The starting design was an antibody Fv modelled against a YlxR domain-containing protein from Actinomycetes.

Target sequence: MTSSGSGTAPTPERTCVGCRTRASKGELLRLVLDGDMVRPDPRGNRPGRGAYIHFDLRCLQAAERRRAWSRAFRESRRVDASPVADHLAALGRV

Starting design: VH: QVQLVQSGAEVKKPGSSVKVSCKASGYTFDDYDMHWVRQAPGQGLEWMGEIIPSIDFIDYNQRFKGRVTITADESTSTAYMELSSLRSEDTAVYYCARSGPIGGLRLEIWGQGTLVTVSS VL: DIVMTQTPLSLSVTPGQPASISCRSSQSLYEDGIDKFVHWYLQKPGQSPQLLIYETSNRASGVPDRFSGSGSGTDFTLKISRVEAEDVGVYYCMQDLVTPLTFGQGTKLEIK

The predicted pose of the binder on its target:
């Protein structure tokens, strides 16, 4: 850590699976695999292997084009990330 | 047969710009990401940025902050990299390289390279 | 930016002898159960780089089985079990965990 130890530790960082840039965990939407579905886990409390993505549809589109789910979830079969798209769309309305 | 064919060598003066093209063939251009990597004489490889043409997603290496522009023309299956405000340190071979569509960003297919020489 | 450090930077090998190249990252390349973010390239004299090993240990198409890769975390290794004349060139490791993508400095392999 580059902090001199005078206070608050930095929040953990994760890499967005879409754009491949780092951000604090709180800035990213956690995703989990549930059966054949990639589902948002906005509270970060669902069990299983997590993947992280910006709250930005372009990052989801990048992940889809790169077929990032198989690497992120160690899954060889195709999975459906429509729940993530729906979640991001809903946030744009609220 | 998958190929990336780049434009020919260029000699430029300091302060000018260069635009290198990379024509793709043998695959569906929109299904893959295109990257630009340069190599100064006798030096290693330096990633400059990438474009995902189908969604117009572009990411630049901050080292080139404001000097590099990456574009693609889907109708001609051609990617472009333009580097402005050229300096002698920009003398290098510039490569395009394709990644995807599965997994990460490893660079699987490379163009032949374009030598850009910047001299007064 | 993640710094990738290769050792040695130059290697002179008698044909038929083994070679080993080390690549160390400035931070762990293991994230959330995944550690397959290192790839190796060979640039033969006068040629473009070509993918040699991907995701730490998988050989790219057409790569002979005398090439192998291993590693995890911050330490990665490329091995050639018996060096041949066609193996001359510069070897680069590269990470794709995070952009900017970054390469090691390169290791020049020569035949002695």
């Amino acid at each position: 850590m580059t902090s001199s130890g005078s206070g608050t530790a930095p929040t953990p960082e994760r890499t967005c699976v879409g754009c491949r840039t780092r951000a604090s965990k709180g800035e990213l939407l956690r995703l989990v695999l549930d059966g054949d579905m990639v589902r948002p886990d906005p509270r970060g409390n669902r069990p299983g292997r997590g993947a992280y993505i910006h709250f930005d549809l372009r990052c989801l589109q990048a992940a889809e084009r790169r077929r990032a789910w198989s690497r992120a979830f160690r899954e060889s079969r195709r999975v459906d990330a429509s729940p993530v798209a729906d979640h991001l769309a809903a946030l744009g309305r609220v | 047969q998958v190929q990336l064919v780049q434009s020919g060598a260029e000699v430029k003066k300091p302060g000018s710009s260069v635009k290198v093209s990379c024509k793709a063939s043998g695959y569906t251009f929109d299904d893959y990401d295109m990257h630009w990597v340069r190599q100064a004489p006798g030096q290693g490889l330096e990633w400059m940025g990438e474009i995902i043409p189908s969604i117009d997603f572009i990411d630049y290496n901050q080292r080139f902050k404001g000097r590099v522009t990456i574009t693609a023309d889907e109708s001609t299956s051609t990617a472009y990299m333009e580097l402005s405000s050229l300096r002698s340190e920009d003398t290098a071979v510039y490569y395009c390289a394709r990644s995807g569509p599965i997994g990460g960003l490893r660079l699987e297919i490379w163009g032949q390279g374009t030598l850009v020489t910047v001299s007064s | 930016d993640i710094v990738m450090t290769q050792t040695p930077l130059s290697l002179s090998v008698t044909p038929g002898q083994p070679a080993s190249i080390s690549c160390r990252s400035s931070q762990s390349l293991y994230e959330d159960g995944i550690d397959k973010f290192v790839h190796w390239y060979l640039q033969k004299p006068g040629q473009s780089p070509q993918l040699l090993i991907y995701e730490t240990s998988n050989r790219a198409s057409g790569v002979p089985d005398r090439f192998s890769g291993s590693g995890s975390g911050t330490d990665f290794t490329l091995k050639i079990s018996r060096v041949e004349a066609e193996d001359v060139g510069v070897y680069y490791c590269m990470q794709d965990l995070v952009t900017p993508l970054t390469f090691g400095q390169g290791t020049k392999l020569e035949i002695k």

The Fv sat on an arginine-rich surface. Its heavy chain gathered around the target's helical R65 and R66, while its light chain reached R71 and the strand residues R14, R20 and R22. Binder residues are marked heavy or light, unmarked residues belong to the target, and numbering is sequential along each chain. All structures and effects here were predicted, and none was measured. Each step modified the best design so far, called the template.

## Step 1: Heavy 30, 55 and 57, light 96

The heavy substitutions were D to W at position 30, I to L at 55 and F to Q at 57, joined by D to E at light position 96. The original residues contacted R65, Q61 and A62, C19, and R71, respectively. Carrying these substitutions, the binder formed a far weaker predicted interaction than the template. No reliable pose emerged to show which was responsible.

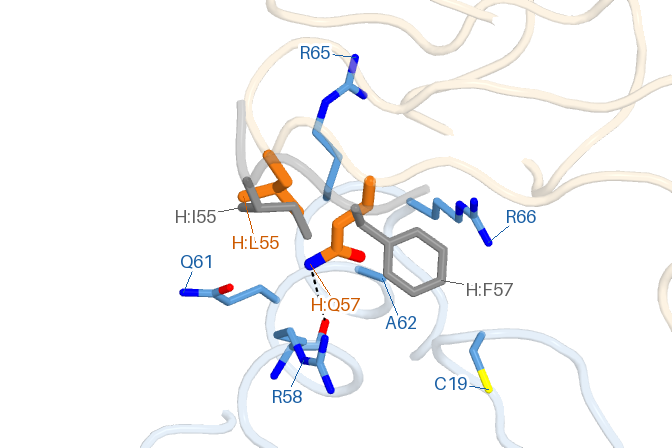
I to L at heavy 55 and F to Q at heavy 57 near C19, Q61 and A62, with old side chains gray, new ones orange and target residues blue. Only one of the repeated predictions is pictured each time, with dashes for its possible hydrogen bonds; the discussion ignores those that don't recur across predictions.

## Step 2: Heavy 52 and 104, light 27 and 98

This step combined I to D at heavy position 52, G to Y at heavy 104, Q to W at light 27 and V to D at light 98. Heavy I52 had rested against A62 and R65, and light V98 against T21 and R22; the others grazed the target. The predicted interaction suffered greatly. The pose was uncertain, but putting charges at two hydrophobic contacts may have been costly.

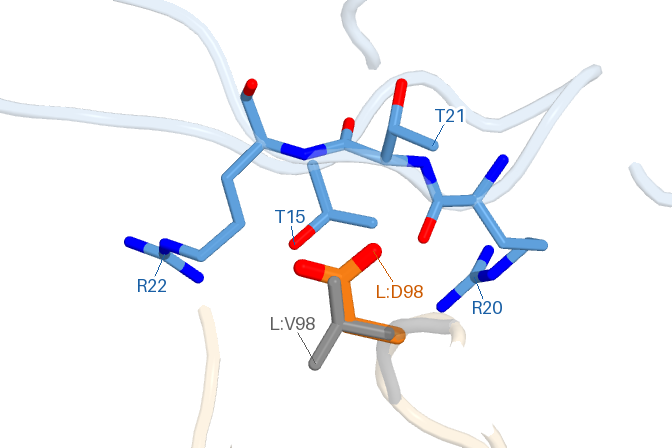
V to D at light 98 near T21 and R22, overlaid on the template's pose.

## Step 3: Heavy 105, light 34

L to K at heavy position 105 and I to V at light position 34 altered a leucine lying against R20 and R66 and an isoleucine touching A72. The binding prediction was a large loss. The variant could not be placed reliably, though a lysine between two arginines would plausibly be repelled.

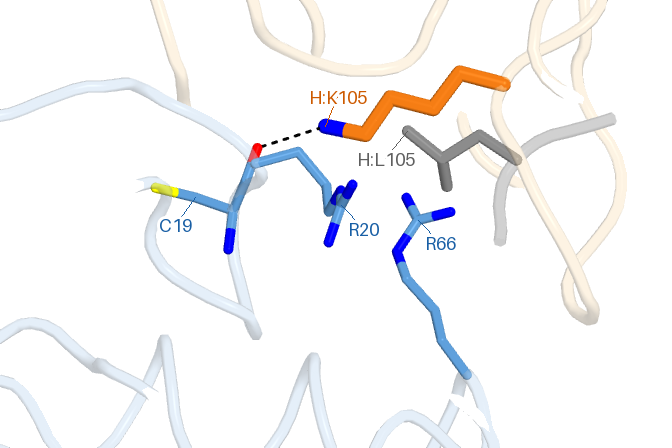
L to K at heavy 105 beside R20 and R66.

## Step 4: Heavy 31, 54 and 103, light 36

The heavy chain received D to E at position 31, S to R at 54 and G to D at 103, and the light chain K to D at 36. Heavy D31 had formed a salt bridge and heavy S54 a hydrogen bond with R65, while the backbones of heavy G103 and light K36 bonded to R66 and R71, respectively. The computed effect on binding was an improvement, and this variant became the template.

Heavy D103 kept the backbone bond, settled against R67, A68 and R71, and formed a salt bridge with R71. Light D36 also kept its bond. Better charge complementarity may have outweighed a fainter contact from heavy E31 and the like charge of heavy R54 near R65, although no substitution was isolated.

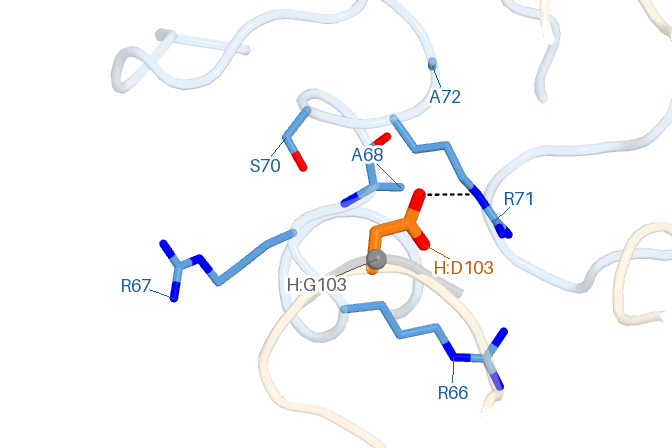
G to D at heavy 103 among R66, R67, A68 and R71.

## Step 5: Heavy 99, 101, 103 and 105

Heavy CDR3 took S to T at position 99, P to Y at 101, D to L at 103 and L to I at 105. The serine had no stable contact, the proline brushed R65 to R67, the aspartate paired with R71 and the leucine touched R66. After these substitutions, the binder was predicted to bind far more loosely. Without a dependable pose, removal of the salt bridge remained only one possible cause.

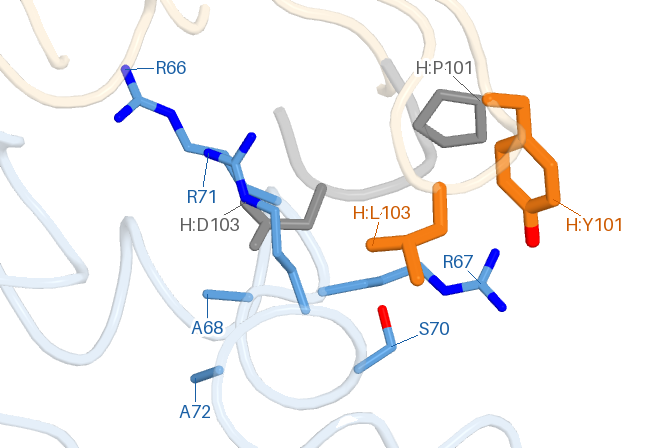
D to L at heavy 103 and P to Y at heavy 101 near R67 and R71, overlaid on the template's pose.

## Step 6: Heavy 102

I to Q at heavy position 102 replaced a residue that only grazed R66. With this substitution, predicted engagement was essentially preserved, and the template stayed. Glutamine made equally little contact, suggesting a peripheral side chain.

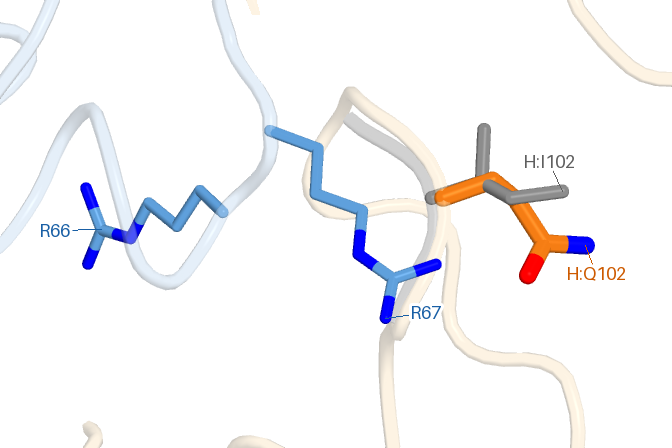
I to Q at heavy 102 near R66 and R67.

## Step 7: Light 98

V to T at light position 98 changed a residue now in faint contact with T15, R20 and R22. Carrying threonine, the binder formed a stronger modelled interaction and became the template. Light T98 hydrogen-bonded to the R20 backbone and lay against R22. Threonine resembles valine in shape, so it probably added a polar bond without crowding, although contacts elsewhere also shifted.

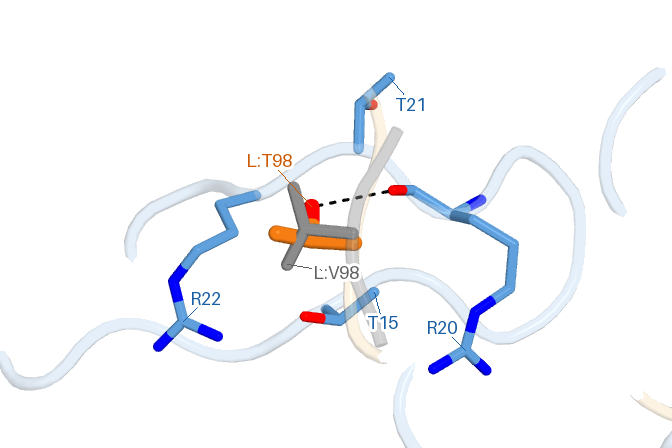
V to T at light 98 beside R20 and R22.

## Step 8: Heavy 106

R to Y at heavy position 106 involved a residue with no lasting target contact. The predicted interaction suffered. Tyrosine made no stable contact either, but the bond from heavy P101 to R65 and a salt bridge from light D35 to R74 disappeared as other bonds formed. The effect was presumably indirect.

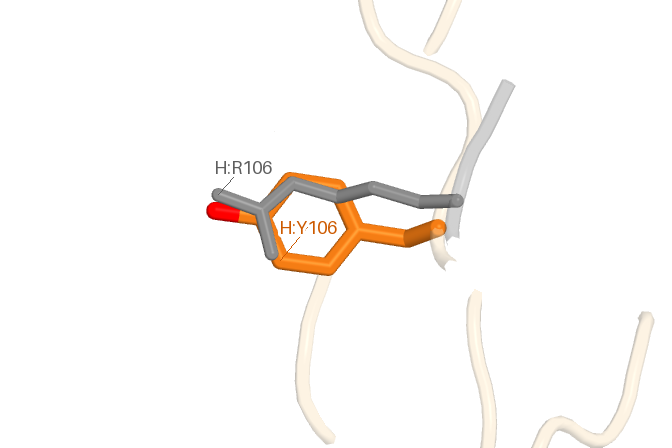
R to Y at heavy 106, with no target residue close enough to draw.

## Step 9: Heavy 56 and 102

D to G at heavy position 56 accompanied I to E at heavy 102. The aspartate's backbone had bonded to R58, and the isoleucine skirted R66 and R67. The binding prediction was a gain, and both substitutions entered the template.

Heavy G56 made no steady contact, and heavy E102 only brushed R65 to R67. Heavy D33 and heavy R54 settled against R65, the former giving up its salt bridge to R66. An acid near three arginines may have helped, but the two contributions could not be separated.

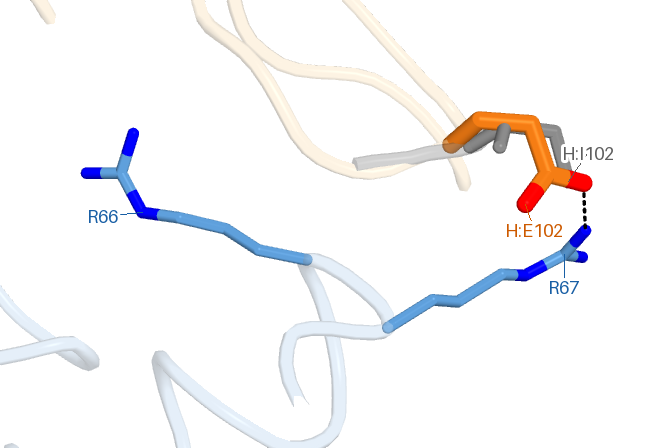
I to E at heavy 102 near R66 and R67.

## Step 10: Heavy 33, light 99

D to Q at heavy position 33 and T to L at light position 99 changed a salt-bridge partner of R65 and a backbone partner of R20. The computed effect on binding was a reduction. Light L99 kept its bond and added packing, whereas heavy Q33 bonded to the R65 backbone and touched R66. The lost charge pair was a plausible cause.

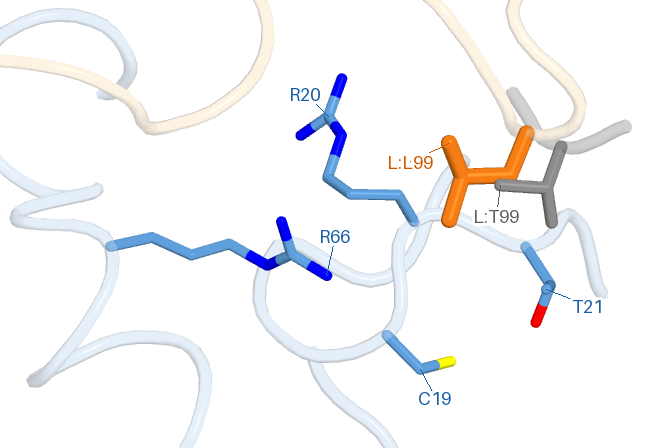
T to L at light 99 beside C19 and R20.

## Step 11: Heavy 101 and 103, light 31 and 36

P to Y at heavy position 101 and D to L at heavy 103 were combined with E to D at light 31 and D to M at light 36. The heavy pair had contacted R65 to A68 and R71; light E31 engaged R14, T15 and R22, and light D36 bonded to R71. Afterwards, the binder was expected to bind far more loosely. No trustworthy pose resulted, but two salt bridges had been put at risk.

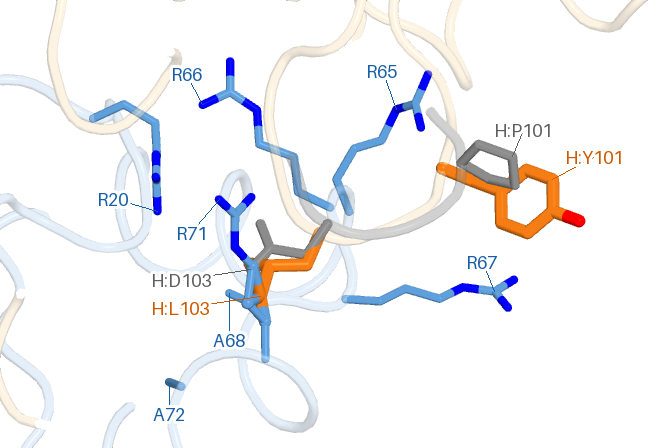
D to L at heavy 103 and P to Y at heavy 101 near R65, R67 and R71.

## Step 12: Heavy 30, light 31

D to Y at heavy position 30 and E to Y at light position 31 replaced one acid grazing R65 and another paired with R22. With both tyrosines, predicted engagement was severely impaired. The pose was unresolved, though losing light E31, the better-connected acid, seemed the likelier cause.

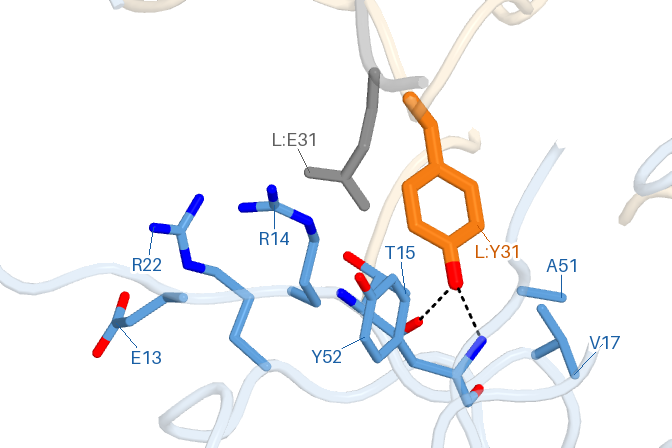
E to Y at light 31 among R14, T15 and R22.

## Step 13: Heavy 54

R to L at heavy position 54 exchanged a side chain resting on R65. Carrying leucine, the binder formed a far weaker predicted interaction than the template. Leucine still touched R65, but heavy D33 lost its packing there, and heavy P101 lost its contacts with R65 and R67. Arginine may have supported that arrangement, although new bonds elsewhere left the size of the loss unexplained.

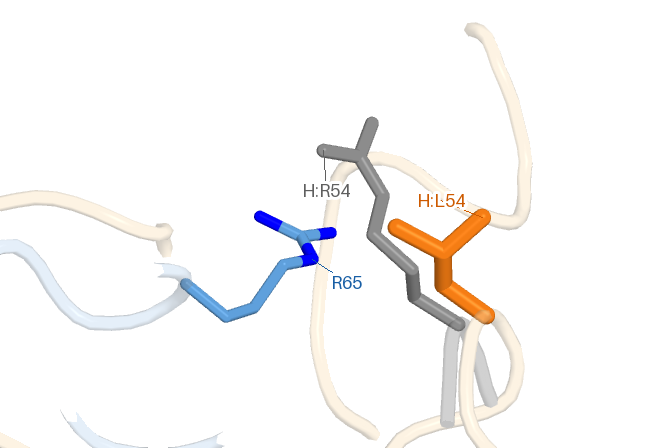
R to L at heavy 54 beside R65.

## Step 14: Heavy 101

P to K at heavy position 101 replaced a proline that bonded to R65 through its backbone and lay against R67. The modelled interaction suffered greatly. Lysine kept the bond but lost the packing, and heavy D103 lost its hold on R66 and A68, despite new light-chain salt bridges to R71. Proline probably shaped the loop, and added positive charge may have compounded its removal.

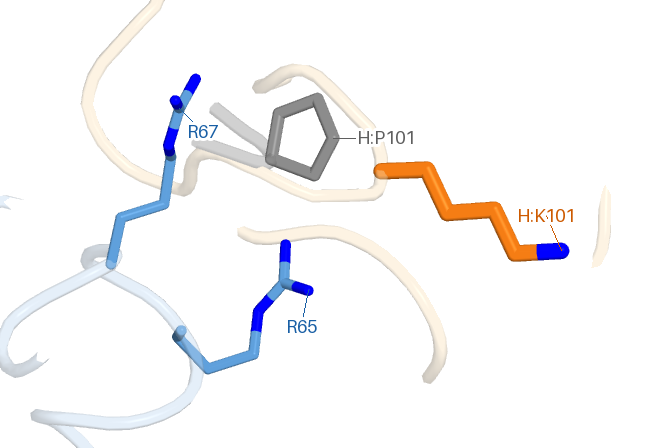
P to K at heavy 101 near R65 and R67.

## Step 15: Heavy 103

D to M at heavy position 103 changed only the aspartate contacting R66, R67, A68 and R71. The binding prediction was a large loss. Methionine retained the R66 backbone bond and touched R71, but lacked the salt bridge and the R67 and A68 contacts. Hydrophobic bulk apparently could not replace the carboxylate.

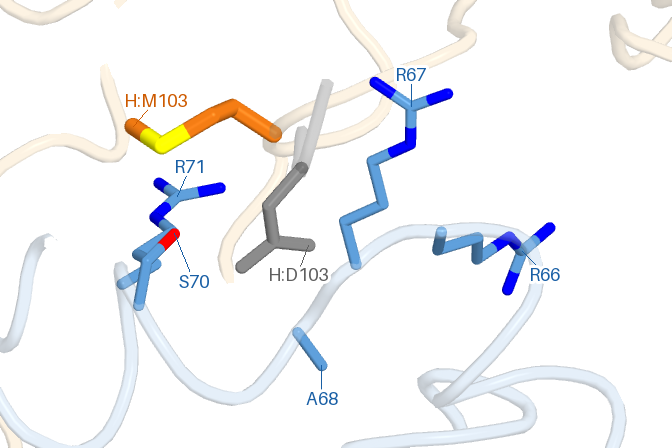
D to M at heavy 103 among R67, A68 and R71.

## Step 16: Heavy 33 and 103

D to E at heavy position 33 and D to L at heavy 103 altered the acids paired with R65 and R71. The computed effect on binding was a reduction. Heavy E33 paired with R66 instead, and heavy L103 had no stable contact, again suggesting a need for the aspartate. The contacts did not explain why this loss was milder than with methionine.

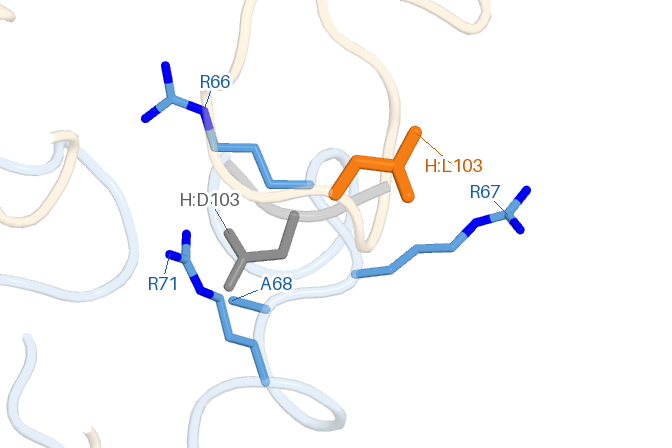
D to L at heavy 103 near R66 and R71.

## Step 17: Heavy 103, light 32, 33 and 96

D to E at heavy position 103 joined three light substitutions: D to R at 32, G to F at 33 and D to T at 96. Heavy D103 had paired with R71 and light D32 with R14; the light G33 backbone bonded to R74, and light D96 brushed R20 and R71. After these changes, the binder was predicted to bind far more loosely. It had no reliable pose, though charge reversal beside R14 and bulk in place of glycine were both plausible causes.

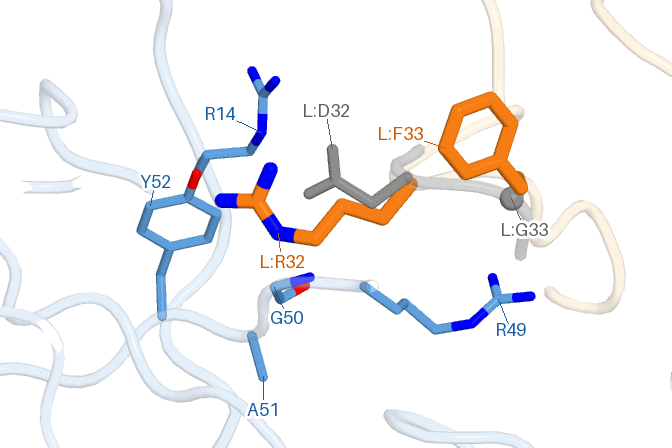
D to R at light 32 and G to F at light 33 near R14 and R49, overlaid on the template's pose.

## What the predictions favored

The best design was that of step 9, with far better predicted binding than the start and a confidently modelled interface. Its heavy chain carried D to E at position 31, S to R at 54, D to G at 56, I to E at 102 and G to D at 103. Its light chain carried K to D at 36 and V to T at 98.

Final design: VH: QVQLVQSGAEVKKPGSSVKVSCKASGYTFDEYDMHWVRQAPGQGLEWMGEIIPRIGFIDYNQRFKGRVTITADESTSTAYMELSSLRSEDTAVYYCARSGPEDGLRLEIWGQGTLVTVSS VL: DIVMTQTPLSLSVTPGQPASISCRSSQSLYEDGIDDFVHWYLQKPGQSPQLLIYETSNRASGVPDRFSGSGSGTDFTLKISRVEAEDVGVYYCMQDLTTPLTFGQGTKLEIK

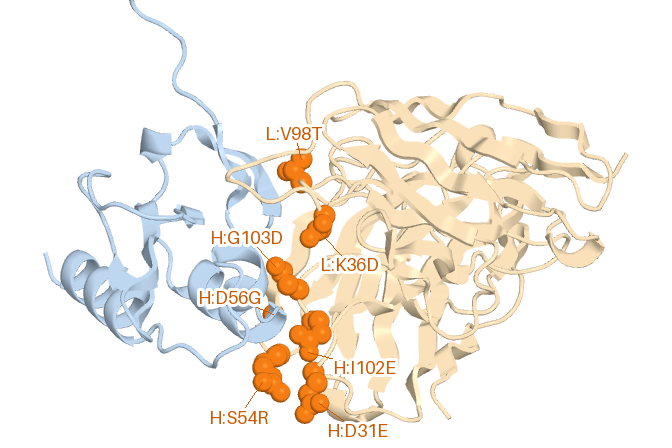
The final complex, with the target pale blue, the binder pale orange and side chains differing from the start as orange spheres.

The predictions favored acids placed against particular target arginines: heavy D33 at R65, heavy E50 at R66, heavy D103 at R71, light E31 at R22 and light D32 at R14. Of these, only heavy D103 was tested alone. Single substitutions also supported proline at heavy 101, a small hydroxyl-bearing side chain at light 98, and arginine over leucine at heavy 54, despite the target's positive charge. Hydrophobic residues at heavy 52, 55, 57 and 105 supplied packing, while heavy 102 tolerated polar side chains.

The predictions disfavored exchanging paired acids for neutral side chains, introducing lysine into heavy CDR3, and replacing heavy R106 with tyrosine, even though that arginine made no steady contact with the target.